Client: Which surface of the target does this nanobody cover? The target is a DUF4259 domain-containing protein from an unclassified Bacteroidota bacterium.

Target sequence: MTNSTFSNFESETTATFTEDLIVNGYGLIAIALETIIDDAENADIISCEEALLSSEIIAAATGNPAHDFPGDLLEWMHTHIPQGSAEHANLLEMREKAADAIDNIVTNSELRELWEDTNSFSEWFDAQVALQKRILE

Starting nanobody: QVQLQESGGGLVQPGGSLRLSCAASGSISSIKIIGWYRQVPGKERELVATITSRGRTGFADSARGRFTISRGNAKNTVYLQMNNLKPEDTAVYYCWSLVGGAGLTETWGQGTQVTVSS

The predicted pose of the binder on its target:
């Protein structure tokens, strides 16, 4: 069913971003998305990856987590972004912003430039289109 | 709304070449990416190539080095040049686009058959 070999959670950025969320709070999600919305063309690879990880969190908040969504991140969400909270509602309101960030990343970004030159471009590209669909379902 | 119309499919011998065309119409200024997917019956559609509005290209591993993707002079037409065709390239080829705006909007053409057989 899926392009089964690619996951946004395999990057080294996953661990550092997860730690940042635990320390600094879920407000980093909005910052990650806005960084890309404002200037994806000039955003570095890490910023693009943080926006994709933030988008994965928003997909999970809508009820559509990746099959390999990390358990420690789910536990953090349960504690700090429980269903029915203002924080959860705020994430749901960011669905369109996340979709726009993904559009910018796949269209014109340093991260797309990185993947274009690899044998895995199609897996990466399809994973991001699928992520956007999971956010908007 | 964006509409996509493919042409150029057909029957070709192994080692031959074909050029597929995709003509876009409608709200074409909102198109961020145009590309090609292909589908063998019983399998999922697979990416072949993409080209962005700024001319950046990306290819599936199976197409890299044999296929090229380009825009026509009018900018509303995209071409897929397929060289050194192999029987494994036999499929229905679909033009596809990703359109900017609120949420994901994919647009698909109707498909054109490419058959590589001796």
């Amino acid at each position: 069913m899926t392009n089964s070999t690619f996951s946004n959670f395999e990057s080294e950025t996953t661990a550092t971003f997860t730690e940042d969320l635990i320390v600094n709070g879920y407000g980093l999600i909005a910052i990650a998305l806005e960084t890309i919305i404002d200037d994806a063309e000039n955003a570095d690879i890490i910023s693009c990856e943080e926006a994709l990880l933030s988008s994965e969190i928003i997909a999970a908040a809508t009820g559509n987590p990746a099959h390999d969504f990390p358990g420690d991140l789910l536990e953090w969400m349960h504690t700090h972004i429980p269903q029915g909270s203002a924080e959860h509602a705020n994430l749901l309101e960011m669905r369109e912003k996340a979709a726009d960030a993904i559009d910018n990343i796949v269209t014109n970004s340093e991260l797309r430039e990185l993947w274009e030159d690899t044998n895995s471009f199609s897996e990466w590209f399809d994973a991001q289109v699928a992520l956007q669909k999971r956010i908007l379902e | 709304q964006v509409q996509l119309q493919e042409s150029g499919g057909g029957l070709v011998q192994p080692g031959g070449s074909l050029r597929l065309s995709c003509a876009a119409s409608g709200s074409i200024s909102s198109i961020k990416i145009i590309g090609w997917y292909r589908q063998v019956p019983g399998k999922e559609r697979e990416l072949v190539a993409t080209i962005t509005s700024r001319g950046r290209t990306g290819f599936a591993d199976s197409a890299r080095g044999r296929f090229t993707i380009s825009r026509g002079n009018a900018k509303n037409t995209v071409y897929l040049q397929m060289n050194n065709l192999k029987p494994e390239d036999t499929a229905v080829y679909y033009c596809w686009s990703l359109v900017g705006g609120a949420g994901l909007t994919e647009t698909w053409g109707q498909g054109t058959q490419v058959t590589v057989s001796s």

Consultant: It covers a mostly helical face near the target's C-terminus. The target's Val106, Phe121 and Phe125 form a hydrophobic patch, met by the binder's Ile33, Leu47, Thr50 and Trp96, with charged residues around it. Numbering is sequential along each chain, not by an antibody scheme. All structures and binding changes here are computed, and none is confirmed by measurement. Each trial is compared with the template, the best design so far.

Client: If the binder carried Gly58Asn, would its binding to the target get stronger?

Consultant: No, it is predicted to weaken greatly. This CDR2 glycine only grazes the target's Arg112 and Phe121, and with asparagine no reliable pose emerges. Glycine may be needed for its small size or its backbone flexibility.

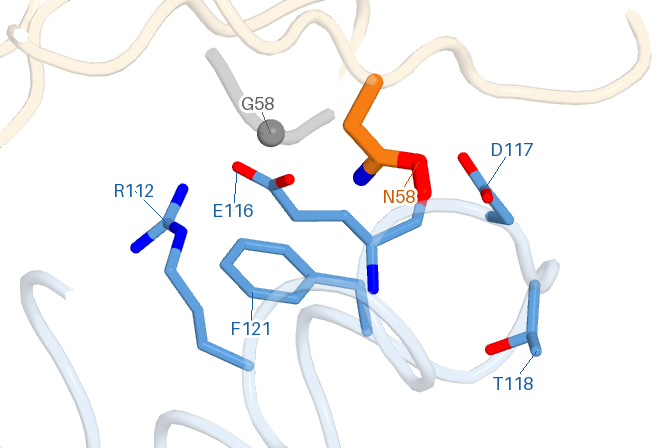
Gly58Asn near the target's Arg112, Glu116 and Phe121, with the old side chain gray, the new one orange and target residues blue. Here and below, any dashes link polar atoms that lie close in one sampled model; the description keeps to bonds found in a majority of the models.

Client: Is Arg54Thr a gain-of-affinity substitution?

Consultant: Yes, predicted affinity improves, and this becomes the template. The CDR2 arginine forms a salt bridge with the target's Glu41 and rests against Asn108, whereas threonine makes no lasting contact. The contacts do not explain the gain.

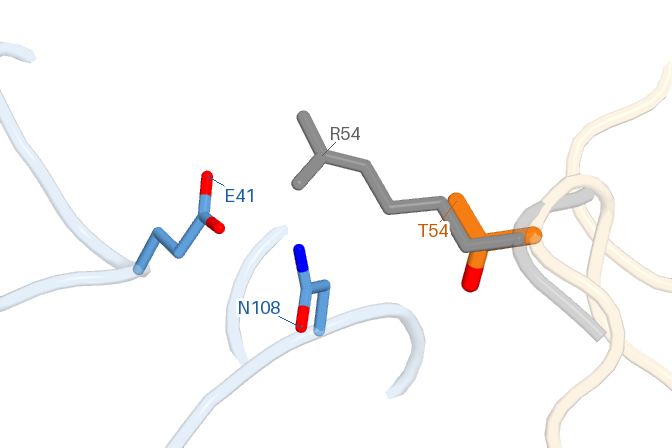
Arg54Thr beside the target's Glu41 and Asn108.

Client: Which word fits Thr52Glu, stronger or weaker?

Consultant: Much weaker, by prediction. In CDR2, Thr52 lies against the target's Thr107 and Arg112, and the glutamate variant has no dependable pose. Despite the nearby positive charge, a longer, charged side chain probably fits poorly here.

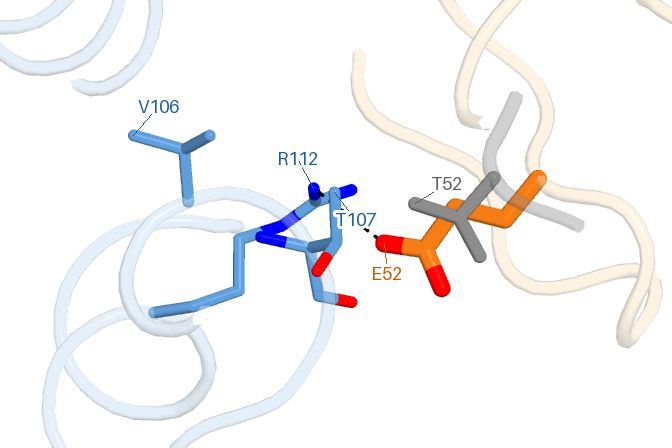
Thr52Glu with the target's Val106, Thr107 and Arg112.

Client: Would the binder hold more tightly with Leu98His?

Consultant: Yes, it is predicted to, and the template takes on His98. The CDR3 leucine merely brushes the target's Asp103, Val106 and Gln132, while histidine hydrogen-bonds to Asp103. A polar partner for that carboxylate plausibly helps. The binder's Arg64 also trades hydrogen bonds to the backbone of the target's Glu116 and Thr118 for one to Asn119.

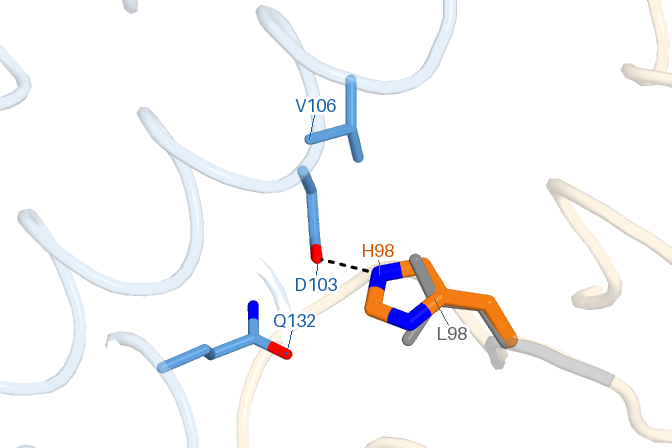
Leu98His among the target's Asp103, Val106 and Gln132.

Client: Does Thr54Lys raise affinity?

Consultant: Yes, computed affinity rises, so Lys54 is carried forward. Threonine hardly reaches the target's Thr107 and Asn108; lysine packs against both and restores the salt bridge to Glu41. The binder's Thr52 gains a hydrogen bond to the target's Thr107 backbone, though the binder's Arg56 loses its salt bridge to Glu113. Since arginine also reached Glu41 yet trailed threonine, the benefit may lie in how the slimmer lysine fits, beyond its charge.

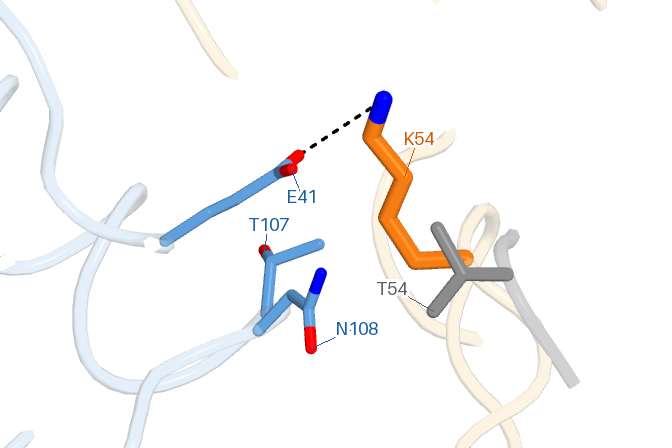
Thr54Lys with the target's Glu41, Thr107 and Asn108.

Client: Is binding stronger or weaker with Arg56Gly?

Consultant: Weaker, in the prediction. This CDR2 arginine lies across the target's Asn108, Arg112, Glu113 and Glu116, forming a salt bridge with Glu116. Glycine gives up nearly all of that, which seems to outweigh any relief from having the target's Arg112 next to another positive charge.

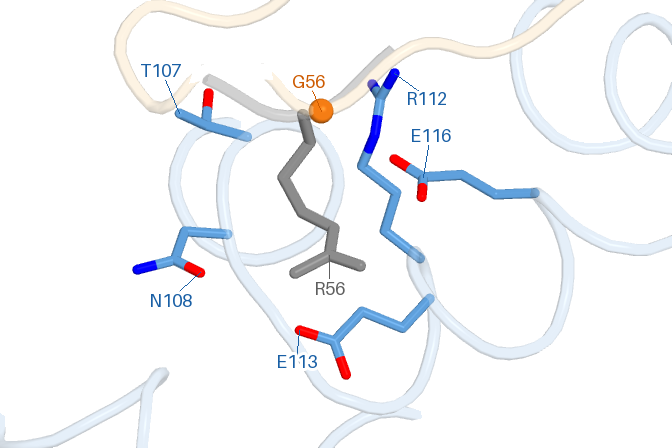
Arg56Gly near the target's Asn108, Arg112, Glu113 and Glu116.

Client: If the binder carried Glu106Arg, would binding strengthen?

Consultant: No, a large drop is predicted. The CDR3 glutamate forms a salt bridge with the target's Lys133. Arginine touches the target's Val129 but puts a positive charge beside that lysine, likely turning attraction into repulsion.

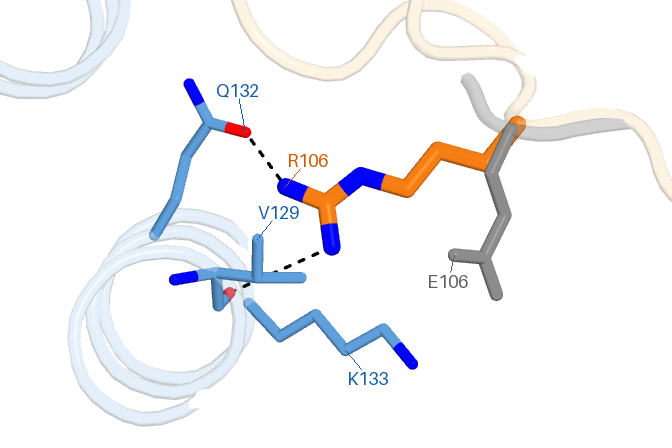
Glu106Arg with the target's Val129, Gln132 and Lys133.

Client: Is Gly58Lys a substitution that gains affinity?

Consultant: No, it sharply reduces predicted affinity. Glycine sits just within reach of the target's Arg112, Glu116 and Phe121, and lysine leaves no trustworthy pose. With both a neutral and a charged replacement faring badly, lack of room or backbone strain is a likelier cause than charge.

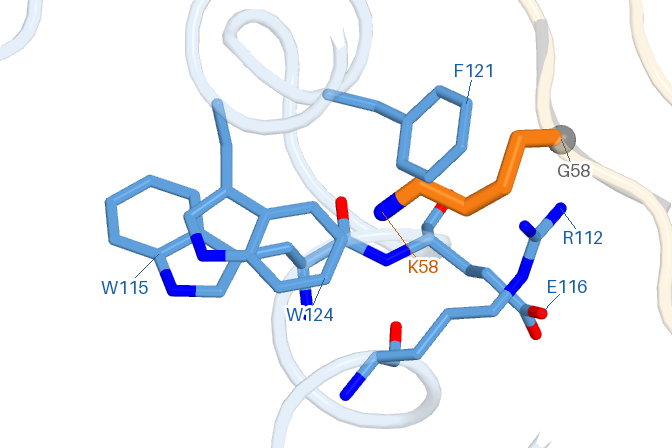
Gly58Lys laid onto the earlier design's pose, near the target's Arg112, Trp115, Glu116 and Phe121.

Client: Pick the word for Thr50Arg: stronger or weaker?

Consultant: Far weaker, as modelled. Thr50, in CDR2, hydrogen-bonds to the target's Arg112 and packs against Phe125. The arginine variant finds no convincing pose, presumably because it brings bulk to the hydrophobic patch and a like charge toward Arg112.

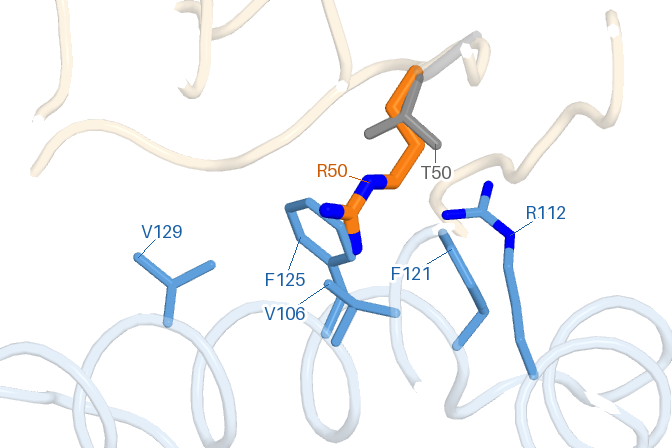
Thr50Arg laid onto the earlier design's pose, near the target's Val106, Arg112, Phe121 and Phe125.

Client: Would Leu104Pro make binding stronger?

Consultant: No, it is expected to weaken it greatly. The CDR3 leucine leans on the target's Gln132 and Leu136, while proline keeps no stable contact. The binder's Thr52 and Arg56 lose contacts too. Proline's short, rigid ring may both remove packing and distort the loop.

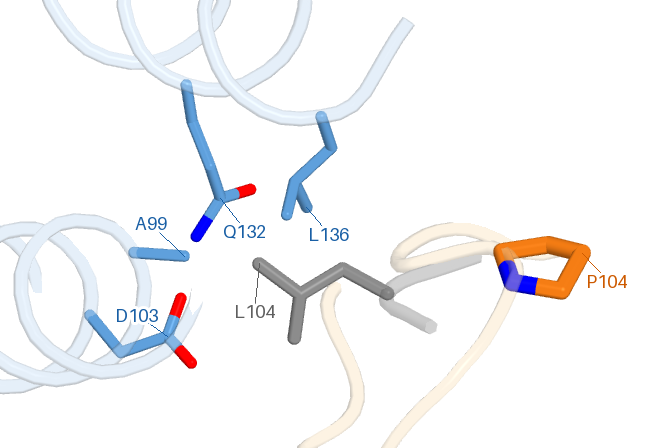
Leu104Pro with the target's Ala99, Asp103, Gln132 and Leu136.

Client: Does Phe59Leu improve affinity?

Consultant: No, predicted affinity is about unchanged, and the template keeps Phe59. Either side chain at this CDR2 position only skims the target's Phe121, so there is apparently little to gain or lose.

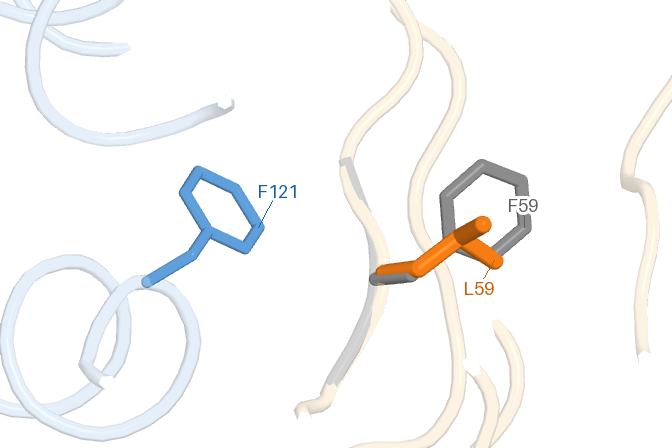
Phe59Leu beside the target's Phe121.

Client: And Leu104Arg, stronger or weaker?

Consultant: Stronger, by prediction, and it joins the template. Arginine gives up leucine's contact with the target's Leu136, keeps Gln132, adds Ala99 and forms salt bridges with Glu96, Asp100 and Asp103. Those acids line up along one side of a helix, where a long, positive side chain can reach them together, and that probably drives the gain.

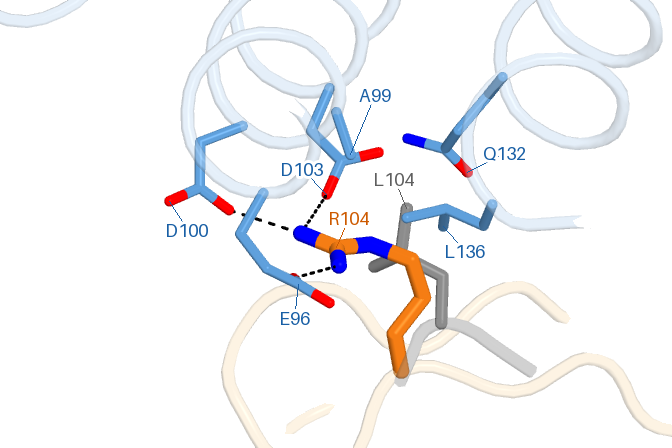
Leu104Arg with the target's Glu96, Asp100, Asp103, Gln132 and Leu136.

Client: If the binder had Ile33Asp, would it bind more strongly?

Consultant: No, predicted binding falls steeply. The CDR1 isoleucine packs against the target's Val106 and Phe125. Aspartate still touches Phe125 and gains a salt bridge to Arg112, but loses Val106, and the binder's Thr52, Lys54 and Arg56 all shed contacts. The new ion pair seemingly cannot repay the cost of putting a charge on the hydrophobic patch.

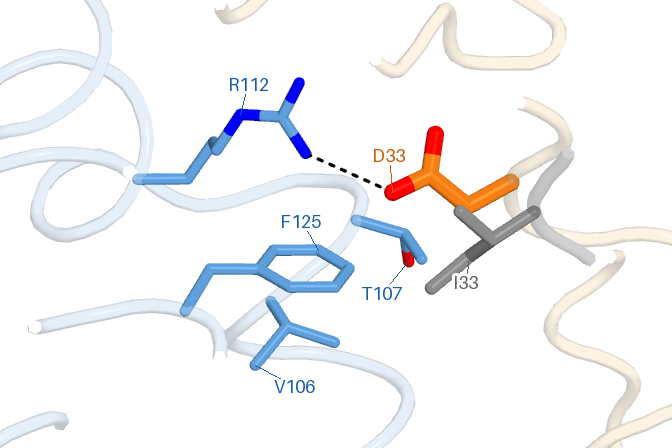
Ile33Asp among the target's Val106, Thr107, Arg112 and Phe125.

Client: Is Arg56Ser a gain for affinity?

Consultant: No, it lowers computed affinity. Serine scarcely reaches the target's Arg112 and Glu116, so arginine's broad packing and its salt bridge to Glu116 disappear. As with glycine, the binder's Thr52 also loses its hydrogen bond to the target's Thr107 backbone. Both results suggest this position needs length, and probably positive charge.

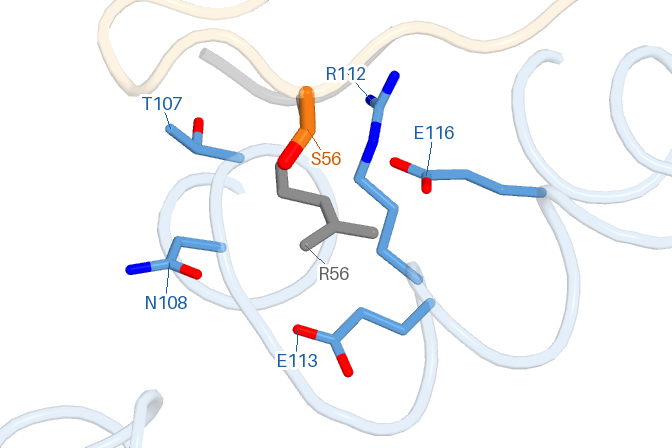
Arg56Ser near the target's Asn108, Arg112, Glu113 and Glu116.

Client: Stronger or weaker for Thr57Asn?

Consultant: Neither; the prediction is about equal, so Thr57 stays. Both residues make only glancing contact from CDR2 with the target's Arg112 and Glu116, so exchanging one small polar group for another probably matters little.

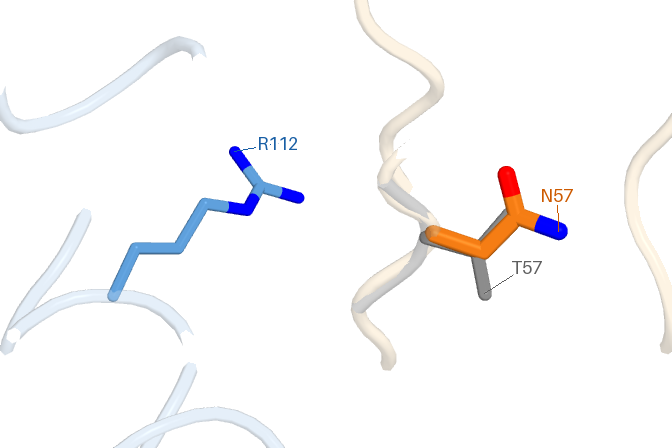
Thr57Asn beside the target's Arg112.

Client: Would carrying Gly100Tyr strengthen binding?

Consultant: No, it is predicted to weaken instead. The CDR3 glycine hardly meets the target's Asp103, whereas tyrosine packs against it and hydrogen-bonds to its backbone and to Thr107. Contacts elsewhere shift both ways, and together they do not account for the decline. The loop may depend on glycine's flexibility.

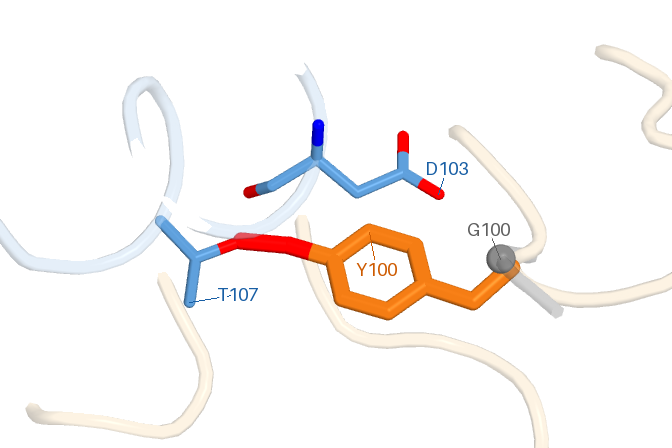
Gly100Tyr with the target's Asp103 and Thr107.

Client: Now that the template has Arg104, is Glu106Arg a gain-of-affinity substitution?

Consultant: No, predicted affinity again drops sharply. Arginine packs against the target's Val129 and Lys133 and hydrogen-bonds to Gln132, but the salt bridge to Lys133 gives way to a meeting of like charges. The same result on both templates suggests that charge pairing matters more here than added contact.

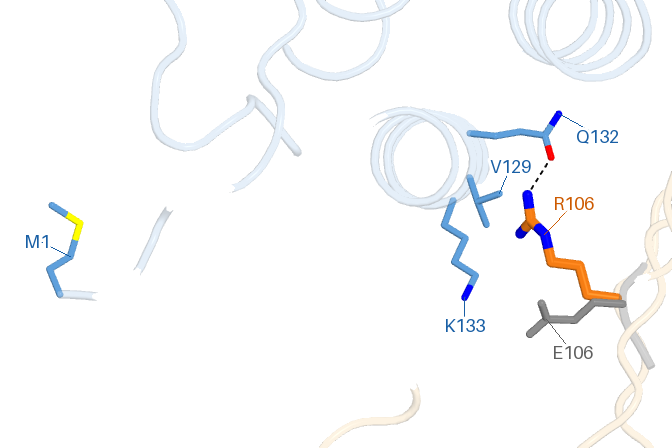
Glu106Arg near the target's Val129, Gln132 and Lys133.

Client: Which design comes out best overall?

Consultant: The one carrying Arg54Lys + Leu98His + Leu104Arg, with position 54 reached by way of threonine. It is predicted to bind far better than the starting nanobody, and its modelled interface is a confident one.

Its sequence is: QVQLQESGGGLVQPGGSLRLSCAASGSISSIKIIGWYRQVPGKERELVATITSKGRTGFADSARGRFTISRGNAKNTVYLQMNNLKPEDTAVYYCWSHVGGAGRTETWGQGTQVTVSS

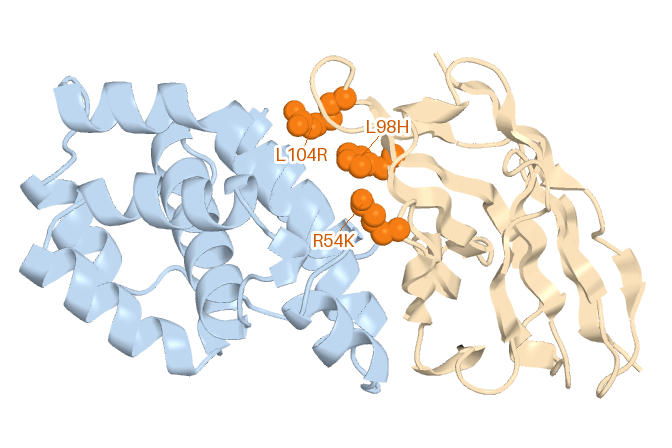
The whole final complex, with the target pale blue, the binder pale orange and the side chains that differ from the start as orange spheres.

Client: So what does this target want from a binder?

Consultant: The predictions favor an uncharged center ringed by matched charges. The binder's Ile33, Leu47 and Trp96 supply hydrophobic side chains for the patch around the target's Phe125, although only Ile33 among them is tested by substitution. Compact threonines at binder positions 50 and 52 suit the target's Arg112 and Thr107, and position 58 favors glycine. The binder's framework adds untested polar links, from Tyr37 to the target's Asp126 and from Arg64 to its Thr118 and Asn119.

Around that center, the predictions favor the binder's Arg104 for the target's Glu96, Asp100 and Asp103, with His98 also bonding to Asp103. They favor the binder's Lys54 for the target's Glu41, Arg56 for its Glu116, and the acidic Glu106 for its Lys133. Binder positions 57 and 59 tolerate the mild changes tried.

They argue against charged replacements at binder positions 33, 50 and 52, larger residues at the glycines 58 and 100, a short residue at 56, proline at 104 and a positive charge at 106. An extra salt bridge or hydrogen bond appears to help only when the residue making it also fits its surroundings.